The target is a VOC family protein from Thermodesulfobacteriota, and the sequence used here may be a single domain of it. The site spans strand, loop and helix, mixing hydrophobic side chains with several acidic ones. The binder is a nanobody (VHH), numbered sequentially along its chain rather than by an antibody scheme.

Target sequence: MEDKPINKTPFSELHHISIVVRDIDKAVRFYESIGIGPFISYPPMKEYVKLNVPDEEGFYHLVIKCTKIGPIELQLIQPGKGESLYKDFLETKGEGVYHLGFVVDDIEKEVSTVKGMGFEIISSGRRENGSGFAYLDTAQKGGVTLLIRQSPPEK

Starting nanobody: QVQLVESGGGSVQAGGSLRLSCAASGQSYSYLNRGWFRQAPGKEREGVAALKYFGRTAYYADSVKGRFTVSLDNAKNTVYLQMNSLKPEDTALYYCAAISILKKVTLEPETYAYWGQGTQVTVSA

Here is the predicted structure of the unmutated complex.
Amino acid sequence: MEDKPINKTPFSELHHISIVVRDIDKAVRFYESIGIGPFISYPPMKEYVKLNVPDEEGFYHLVIKCTKIGPIELQLIQPGKGESLYKDFLETKGEGVYHLGFVVDDIEKEVSTVKGMGFEIISSGRRENGSGFAYLDTAQKGGVTLLIRQSPPEK
Amino acid sequence: QVQLVESGGGSVQAGGSLRLSCAASGQSYSYLNRGWFRQAPGKEREGVAALKYFGRTAYYADSVKGRFTVSLDNAKNTVYLQMNSLKPEDTALYYCAAISILKKVTLEPETYAYWGQGTQVTVSA
């Protein structure tokens, strides 16, 4: 029988680091010039069919590009029209690391877990296939926003 | 999981000004839509002003438009209500309220999840 994982939490498997930038093309050129890349576009935001976000216009106008660094994904995010957590960060803190994302097996279960820890969900979304994300309001305690995510089923 | 503490109430003559403050603290308080409410003697609690966090969009009751201004000091997690040209009709217990940024901003008290204890404002003729 499997050993019960002691201390397994929603934050046991880091998936990605997300950086907010003002000019994503300039940032991509910089990273690729020093050997970080190649970057590819994040899947279409319209694939999120169930949204709980502060501003849907802001969500749909995010530009996101990703690359792998070993087992970890690096995301670059440029906010566009509308309001978003990323635009708020950019305007109040400047460019920089916005969030750390963690893989979970069951996002609905783990949303309940983190709410039980006393954290609020400040943005969330789900694709039709059940994959999705939830941002936690953790920065005032831990210095950075934490995100949990459930990966899409394999294709 | 959010605590709200109002301050800045007091007595002032008609035509005067006061600035109310509402500091937020607790577990998750960085991203809140904020509201100011008041309850005068013999009346129901009514919305005065609200501030949508994203865009810093302010909403006001018709009775206070042009006289009151709501603002946020994000670094201090404190929302302010600047009250100018005060009238005796503004006399009330003023409450600060908050709700998740994911909820619609309204001037209806029932939509708010977190409340302060209130601060008294008294305006003499």

None of these binders has been made or assayed; all structures and binding effects are computed.

At the start, the binder's CDR1 runs along target M117 to E120, D137 and Q140, and reaches L85 and I122. CDR2 meets target P54, E83 to L85 and D88, while CDR3 meets target N52 to P54, E120 and I122. Every replacement is in the binder, and each mutant is built on and compared with the incumbent, the best design up to that point.

The first mutant is S28G, in CDR1. The serine lies against target E120 and D137 and hydrogen-bonds to their backbones. The predicted effect on binding is neutral, so the starting design stays the incumbent. Glycine only grazes those residues, and binder Y31 loses target D137 while binder Q27 gains target K141. The serine's hydrogen bonds appear dispensable.

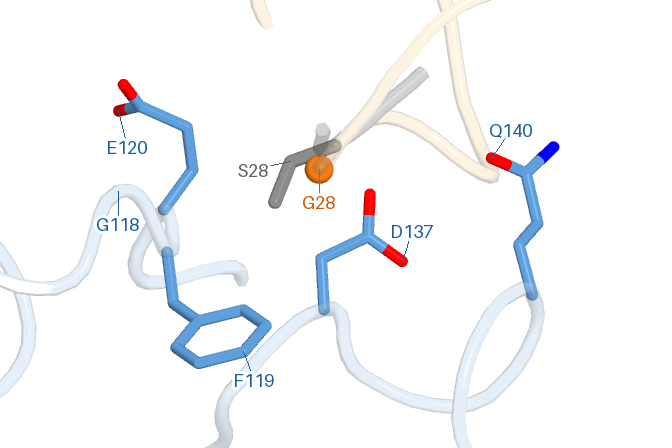
S28G near target E120 and D137, with the old side chain in gray, the new one in orange and target residues in blue. These views use one predicted model apiece and draw its polar contacts as dashes; a bond that most other predictions lack is treated as absent in the text.

I101F changes a CDR3 isoleucine that rests on target P54. In the prediction it seems to hurt binding, and it is dropped. The mutant has no reliable placement on the target, so its contacts cannot be read. A rigid aromatic ring may be too large for this spot.

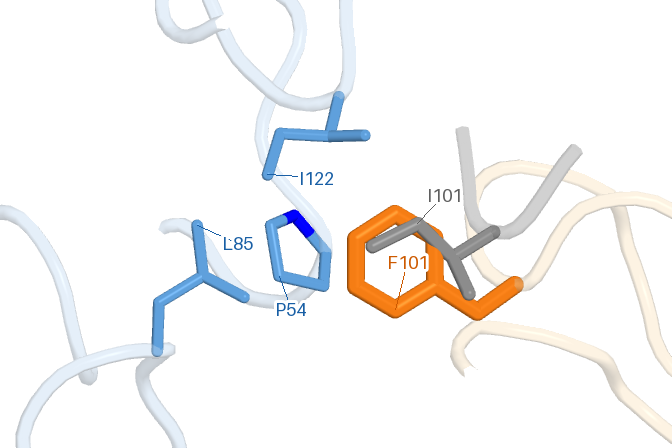
I101F with target P54, L85 and I122.

S28H/Y53H replaces the same CDR1 serine along with a CDR2 tyrosine that leans on and hydrogen-bonds to target D88. The computed outcome for target engagement is a loss. Binder H28 moves to target G118 and F119, binder H53 only brushes D88, and binder Q27, Y29 and Y31 lose contact with target F119, Q140 and D137, respectively. CDR1 seems to be displaced, but this pair cannot assign the cost to either histidine.

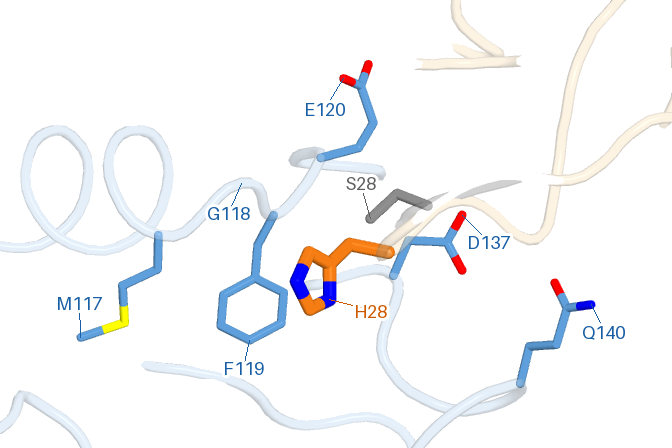
S28H beside target G118, F119, E120 and D137.

G26T/S30N alters two CDR1 positions. The glycine skims target K141, while the serine hydrogen-bonds to target Q140 and, through its own backbone, to D137. This mutant is predicted to bind more loosely. Neither new residue keeps a lasting contact, and binder Q27 lets go of target M117 to F119, although the backbone of binder Y29 gains a hydrogen bond to Q140. Either replacement could be reshaping the loop.

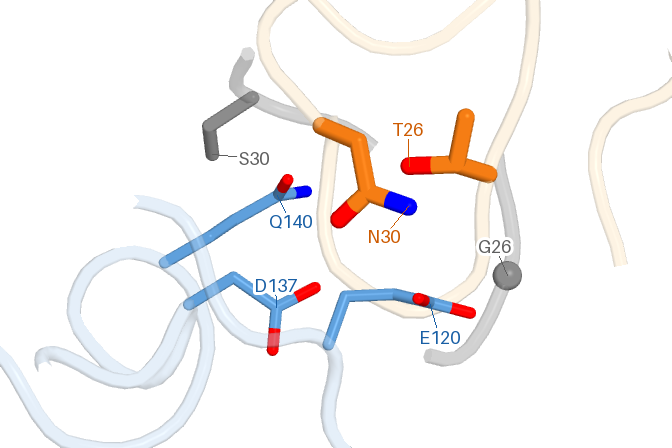
G26T/S30N with target E120, D137 and Q140.

Y31E/Y114T replaces two tyrosines. Y31, in CDR1, lies across target L85, I122 and D137, and Y114, in CDR3, hydrogen-bonds to target E120. In the model, the pair leaves the binder far worse at binding, with no dependable bound arrangement. Glutamate plausibly suits neither the hydrophobic patch nor the nearby aspartate, and threonine may be too short to reach E120, but the two effects are not separated.

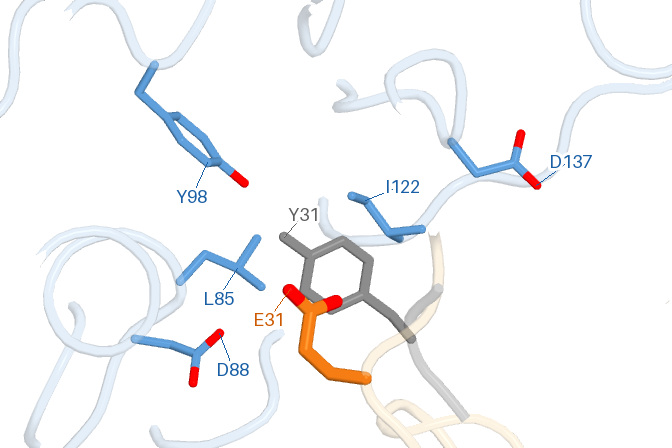
Y31E among target L85, D88, I122 and D137.

Y29R changes a CDR1 tyrosine that sits against target Q140. The computed call is neutral, and the incumbent stands. Arginine keeps that contact and adds a hydrogen bond. Meanwhile binder Q27 trades target M117 for K141, and binder S28 leaves target E120 and bonds to D137. The gains and losses may simply cancel.

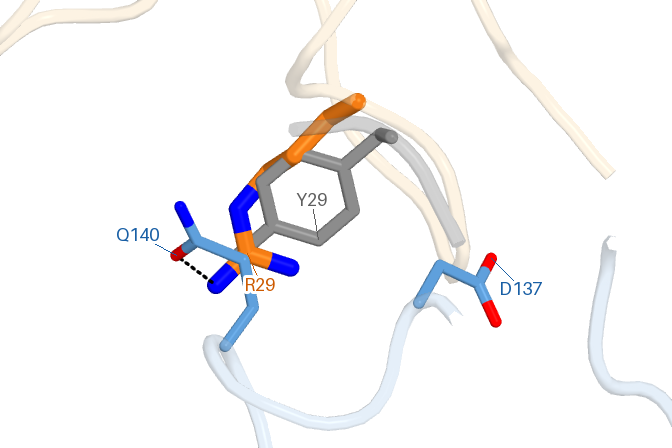
Y29R with target D137 and Q140.

Q27G removes a CDR1 glutamine that hydrogen-bonds to the backbone of target M117 and rests along G118 and F119. It seems not to matter for predicted binding and is not kept. Glycine makes only a glancing contact with target K141, which suggests that the glutamine contributes little in the starting design.

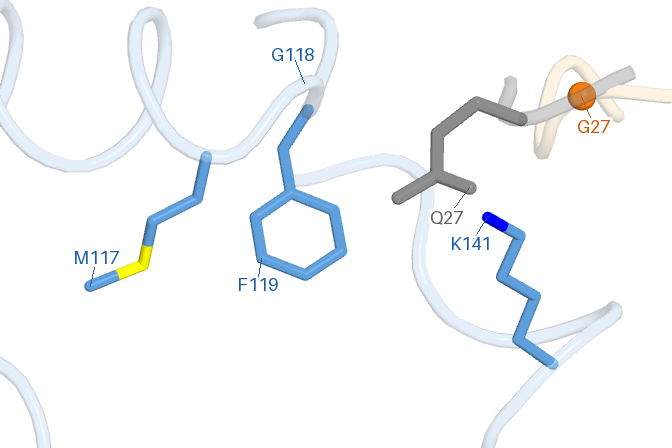
Q27G beside target M117, G118, F119 and K141.

G55Y replaces a CDR2 glycine that lightly touches target E83. The predicted outcome is a large loss, and the model cannot place the binder with confidence. There may be no room for a ring here, or the loop may need a backbone shape that glycine adopts most easily.

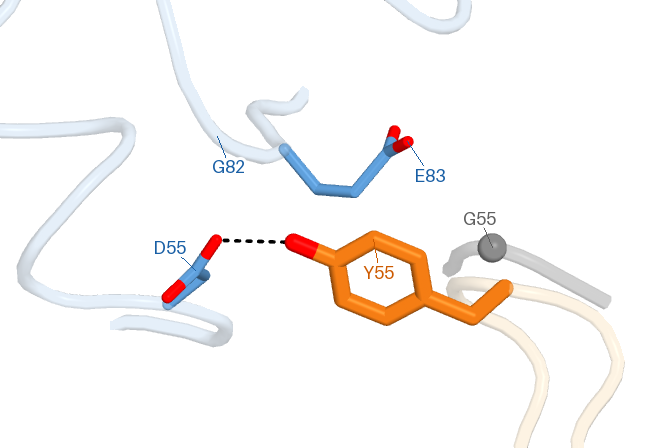
Binder G55Y near target D55, G82 and E83.

S28T adds a methyl group to the serine that bonds to the backbones of target E120 and D137. The mutant is expected to bind about as well as the incumbent, which stays. Threonine lies against target F119, E120 and D137 without those hydrogen bonds. As with glycine, a small residue seems to be enough.

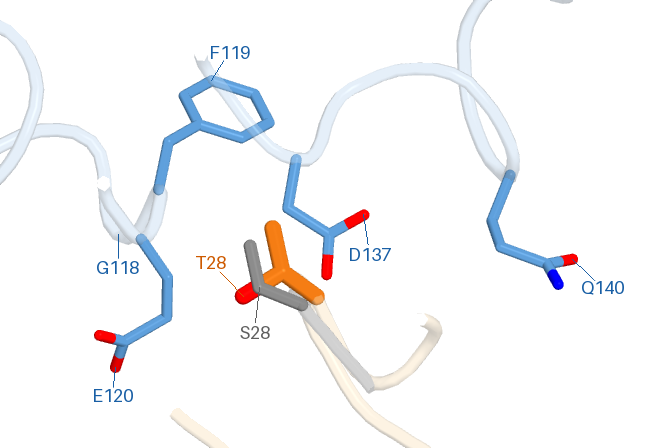
S28T with target F119, E120 and D137.

Y31K, on its own, replaces the tyrosine spanning target L85, I122 and D137. In the model it leaves the binder worse at binding. Lysine keeps L85 and forms a salt bridge with target D88, but gives up I122 and D137, and binder Q27 and S28 lose hydrogen bonds to the target backbone. The new ion pair apparently cannot make up for the broad surface of the ring.

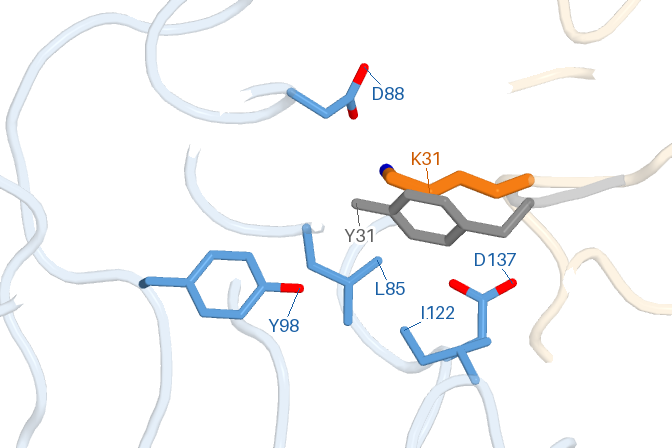
Y31K among target L85, D88, I122 and D137.

G55S puts a small polar side chain on the CDR2 glycine next to target E83. The predicted effect is unfavorable, and again no trustworthy complex emerges. Since serine also costs something, though less than tyrosine, the position probably needs glycine's backbone freedom or has almost no spare room.

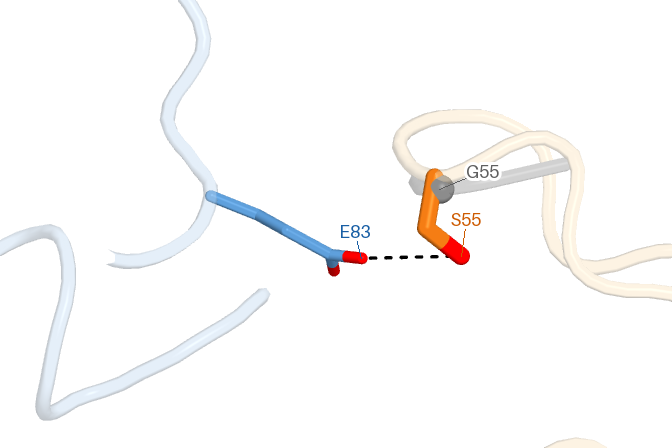
G55S beside target E83.

S30R/F54L combines a CDR1 and a CDR2 replacement. The serine hydrogen-bonds to target D137 and Q140, and the phenylalanine covers target P54, E83, S84, L85 and D88. The pair seems to help predicted binding and becomes the incumbent. Binder L54 keeps all of that surface except L85. Binder R30 rests against Q140 without the serine's hydrogen bonds and comes near the like charge of target K93. These contacts do not explain the gain, and neither replacement can be credited alone.

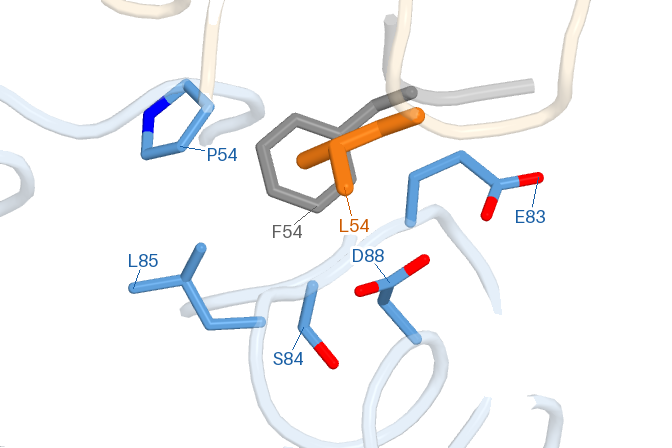
Binder F54L with target P54, E83, S84, L85 and D88.

Y53K replaces the CDR2 tyrosine, which in the new incumbent leans on target D88 without a hydrogen bond. The computed outcome is an improvement, and K53 is carried forward with R30 and L54. The lysine only grazes D88, and binder R56 loses its salt bridge to that residue. In CDR1, binder Q27 leaves target G118 and gains hydrogen bonds to D137 and K141, while binder S28 loses target E120. A positive charge may suit the acidic surroundings, though the benefit could also come from the resettled CDR1.

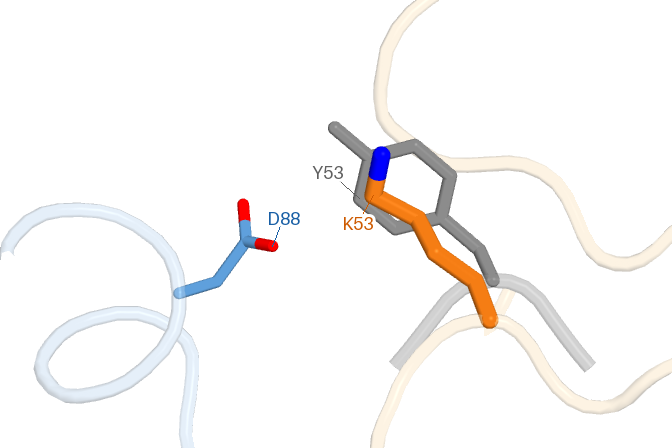
Binder Y53K beside target D88.

G26A adds a methyl group to a CDR1 glycine that now has no persistent contact with the target. The mutant is predicted to bind more loosely and is set aside. The alanine backbone and binder R30 both hydrogen-bond to target Q140, and binder Y29 reaches target E120, but binder Q27 loses D137 and K141. Taken with G26T/S30N, this suggests that the glycine helps the loop position its neighbor Q27.

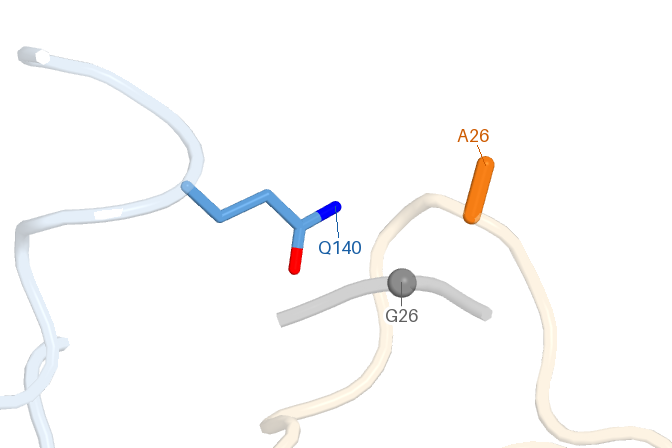
G26A near target Q140.

L32H changes a CDR1 leucine that makes no consistent contact with the target. In the model it leaves the binder better at binding, and it joins the incumbent. The histidine just brushes target E120. Elsewhere, binder K53 forms a salt bridge with target D88, binder Q1 hydrogen-bonds to the backbone of target G118, and binder Q27 settles against target F119. Binder S28 loses a hydrogen bond to D137, and binder R30 leaves Q140. The benefit is probably indirect, through the way the loops sit.

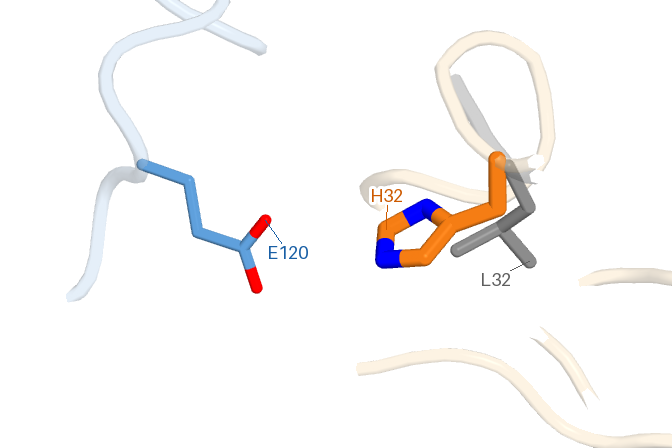
L32H near target E120.

Y31N/L102M replaces the CDR1 tyrosine over target L85, I122 and D137, and a CDR3 leucine nestled against target N52, V53, P54 and I122. The computed call is strongly unfavorable. Methionine keeps the leucine's partners and adds target S123, whereas asparagine retains only I122. Loss of the ring is the likelier cause, in line with Y31K, but a cost from methionine cannot be excluded.

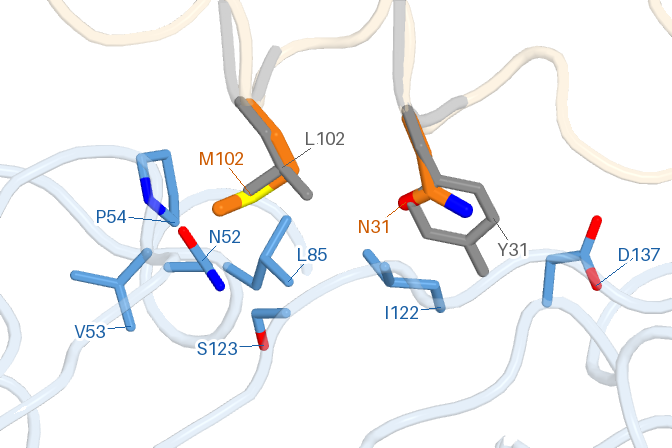
Y31N/L102M with target N52, V53, P54, L85, I122 and D137.

I101T changes the CDR3 isoleucine, which by now touches target L85 as well as P54. It seems not to matter for predicted binding, and isoleucine stays. Threonine keeps P54 and loses L85. Set beside I101F, this suggests that a compact shape counts for more here than hydrophobicity.

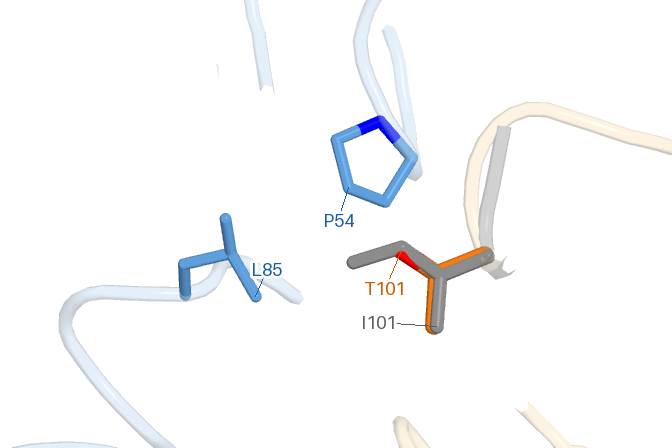
I101T with target P54 and L85.

S28H, this time alone, replaces a serine that now simply rests against target D137. The predicted outcome is a loss, and the incumbent is unchanged. Histidine hydrogen-bonds to D137 and the backbone of target G118, and lies along F119 and E120, while binder G26 and R30 pick up target Q140. However, binder Q1 loses its bond to G118, and binder Q27 loses F119 and its bond to D137. The larger residue seems to take over its neighbors' contacts, consistent with glycine and threonine being tolerated.

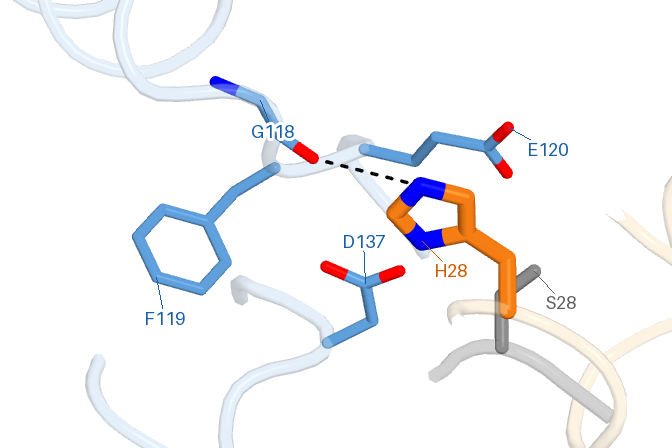
S28H beside target G118, F119, E120 and D137.

The best design overall is S30R/L32H/Y53K/F54L. It is predicted to bind far better than the starting nanobody, and its interface is modelled with confidence.

Final sequence: QVQLVESGGGSVQAGGSLRLSCAASGQSYRYHNRGWFRQAPGKEREGVAALKKLGRTAYYADSVKGRFTVSLDNAKNTVYLQMNSLKPEDTALYYCAAISILKKVTLEPETYAYWGQGTQVTVSA

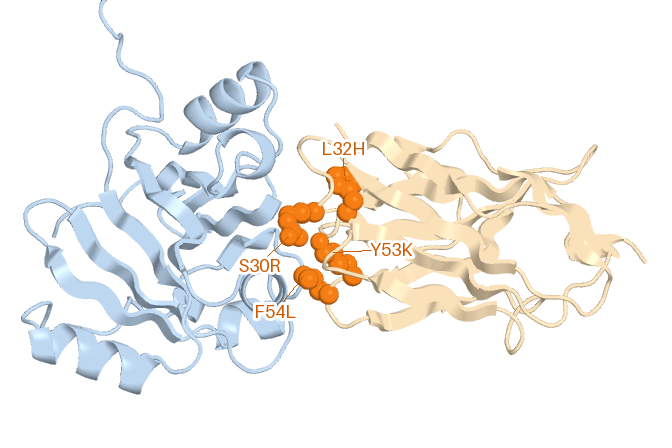
The final complex, with the target in pale blue, the binder in pale orange and the side chains that differ from the start as orange spheres.

The predictions favor a binder that covers the hydrophobic part of this site and offers polar or positive groups to the acidic residues around it. The clearest side-chain preference is for tyrosine at binder position 31, across target L85, I122 and D137. Leucines at binder positions 54 and 102 flank target P54, with a compact residue such as isoleucine or threonine at 101. On the acidic helix, binder K53 pairs with target D88. Binder R56 and framework N74 engage target E91, and binder Y114 bonds to target E120, though none of these three is tested alone. In CDR1, histidine is favored over leucine at 32, arginine at 30 is supported only together with L54, and 27 and 29 tolerate change in the starting design.

The predictions also favor keeping glycine at binder positions 26 and 55 and a small residue at 28. They argue against a bulky ring at 101, histidine at 28, and charged or small polar residues at 31. An added hydrogen bond or salt bridge is a poor guide to predicted binding here when it comes at the expense of neighboring contacts.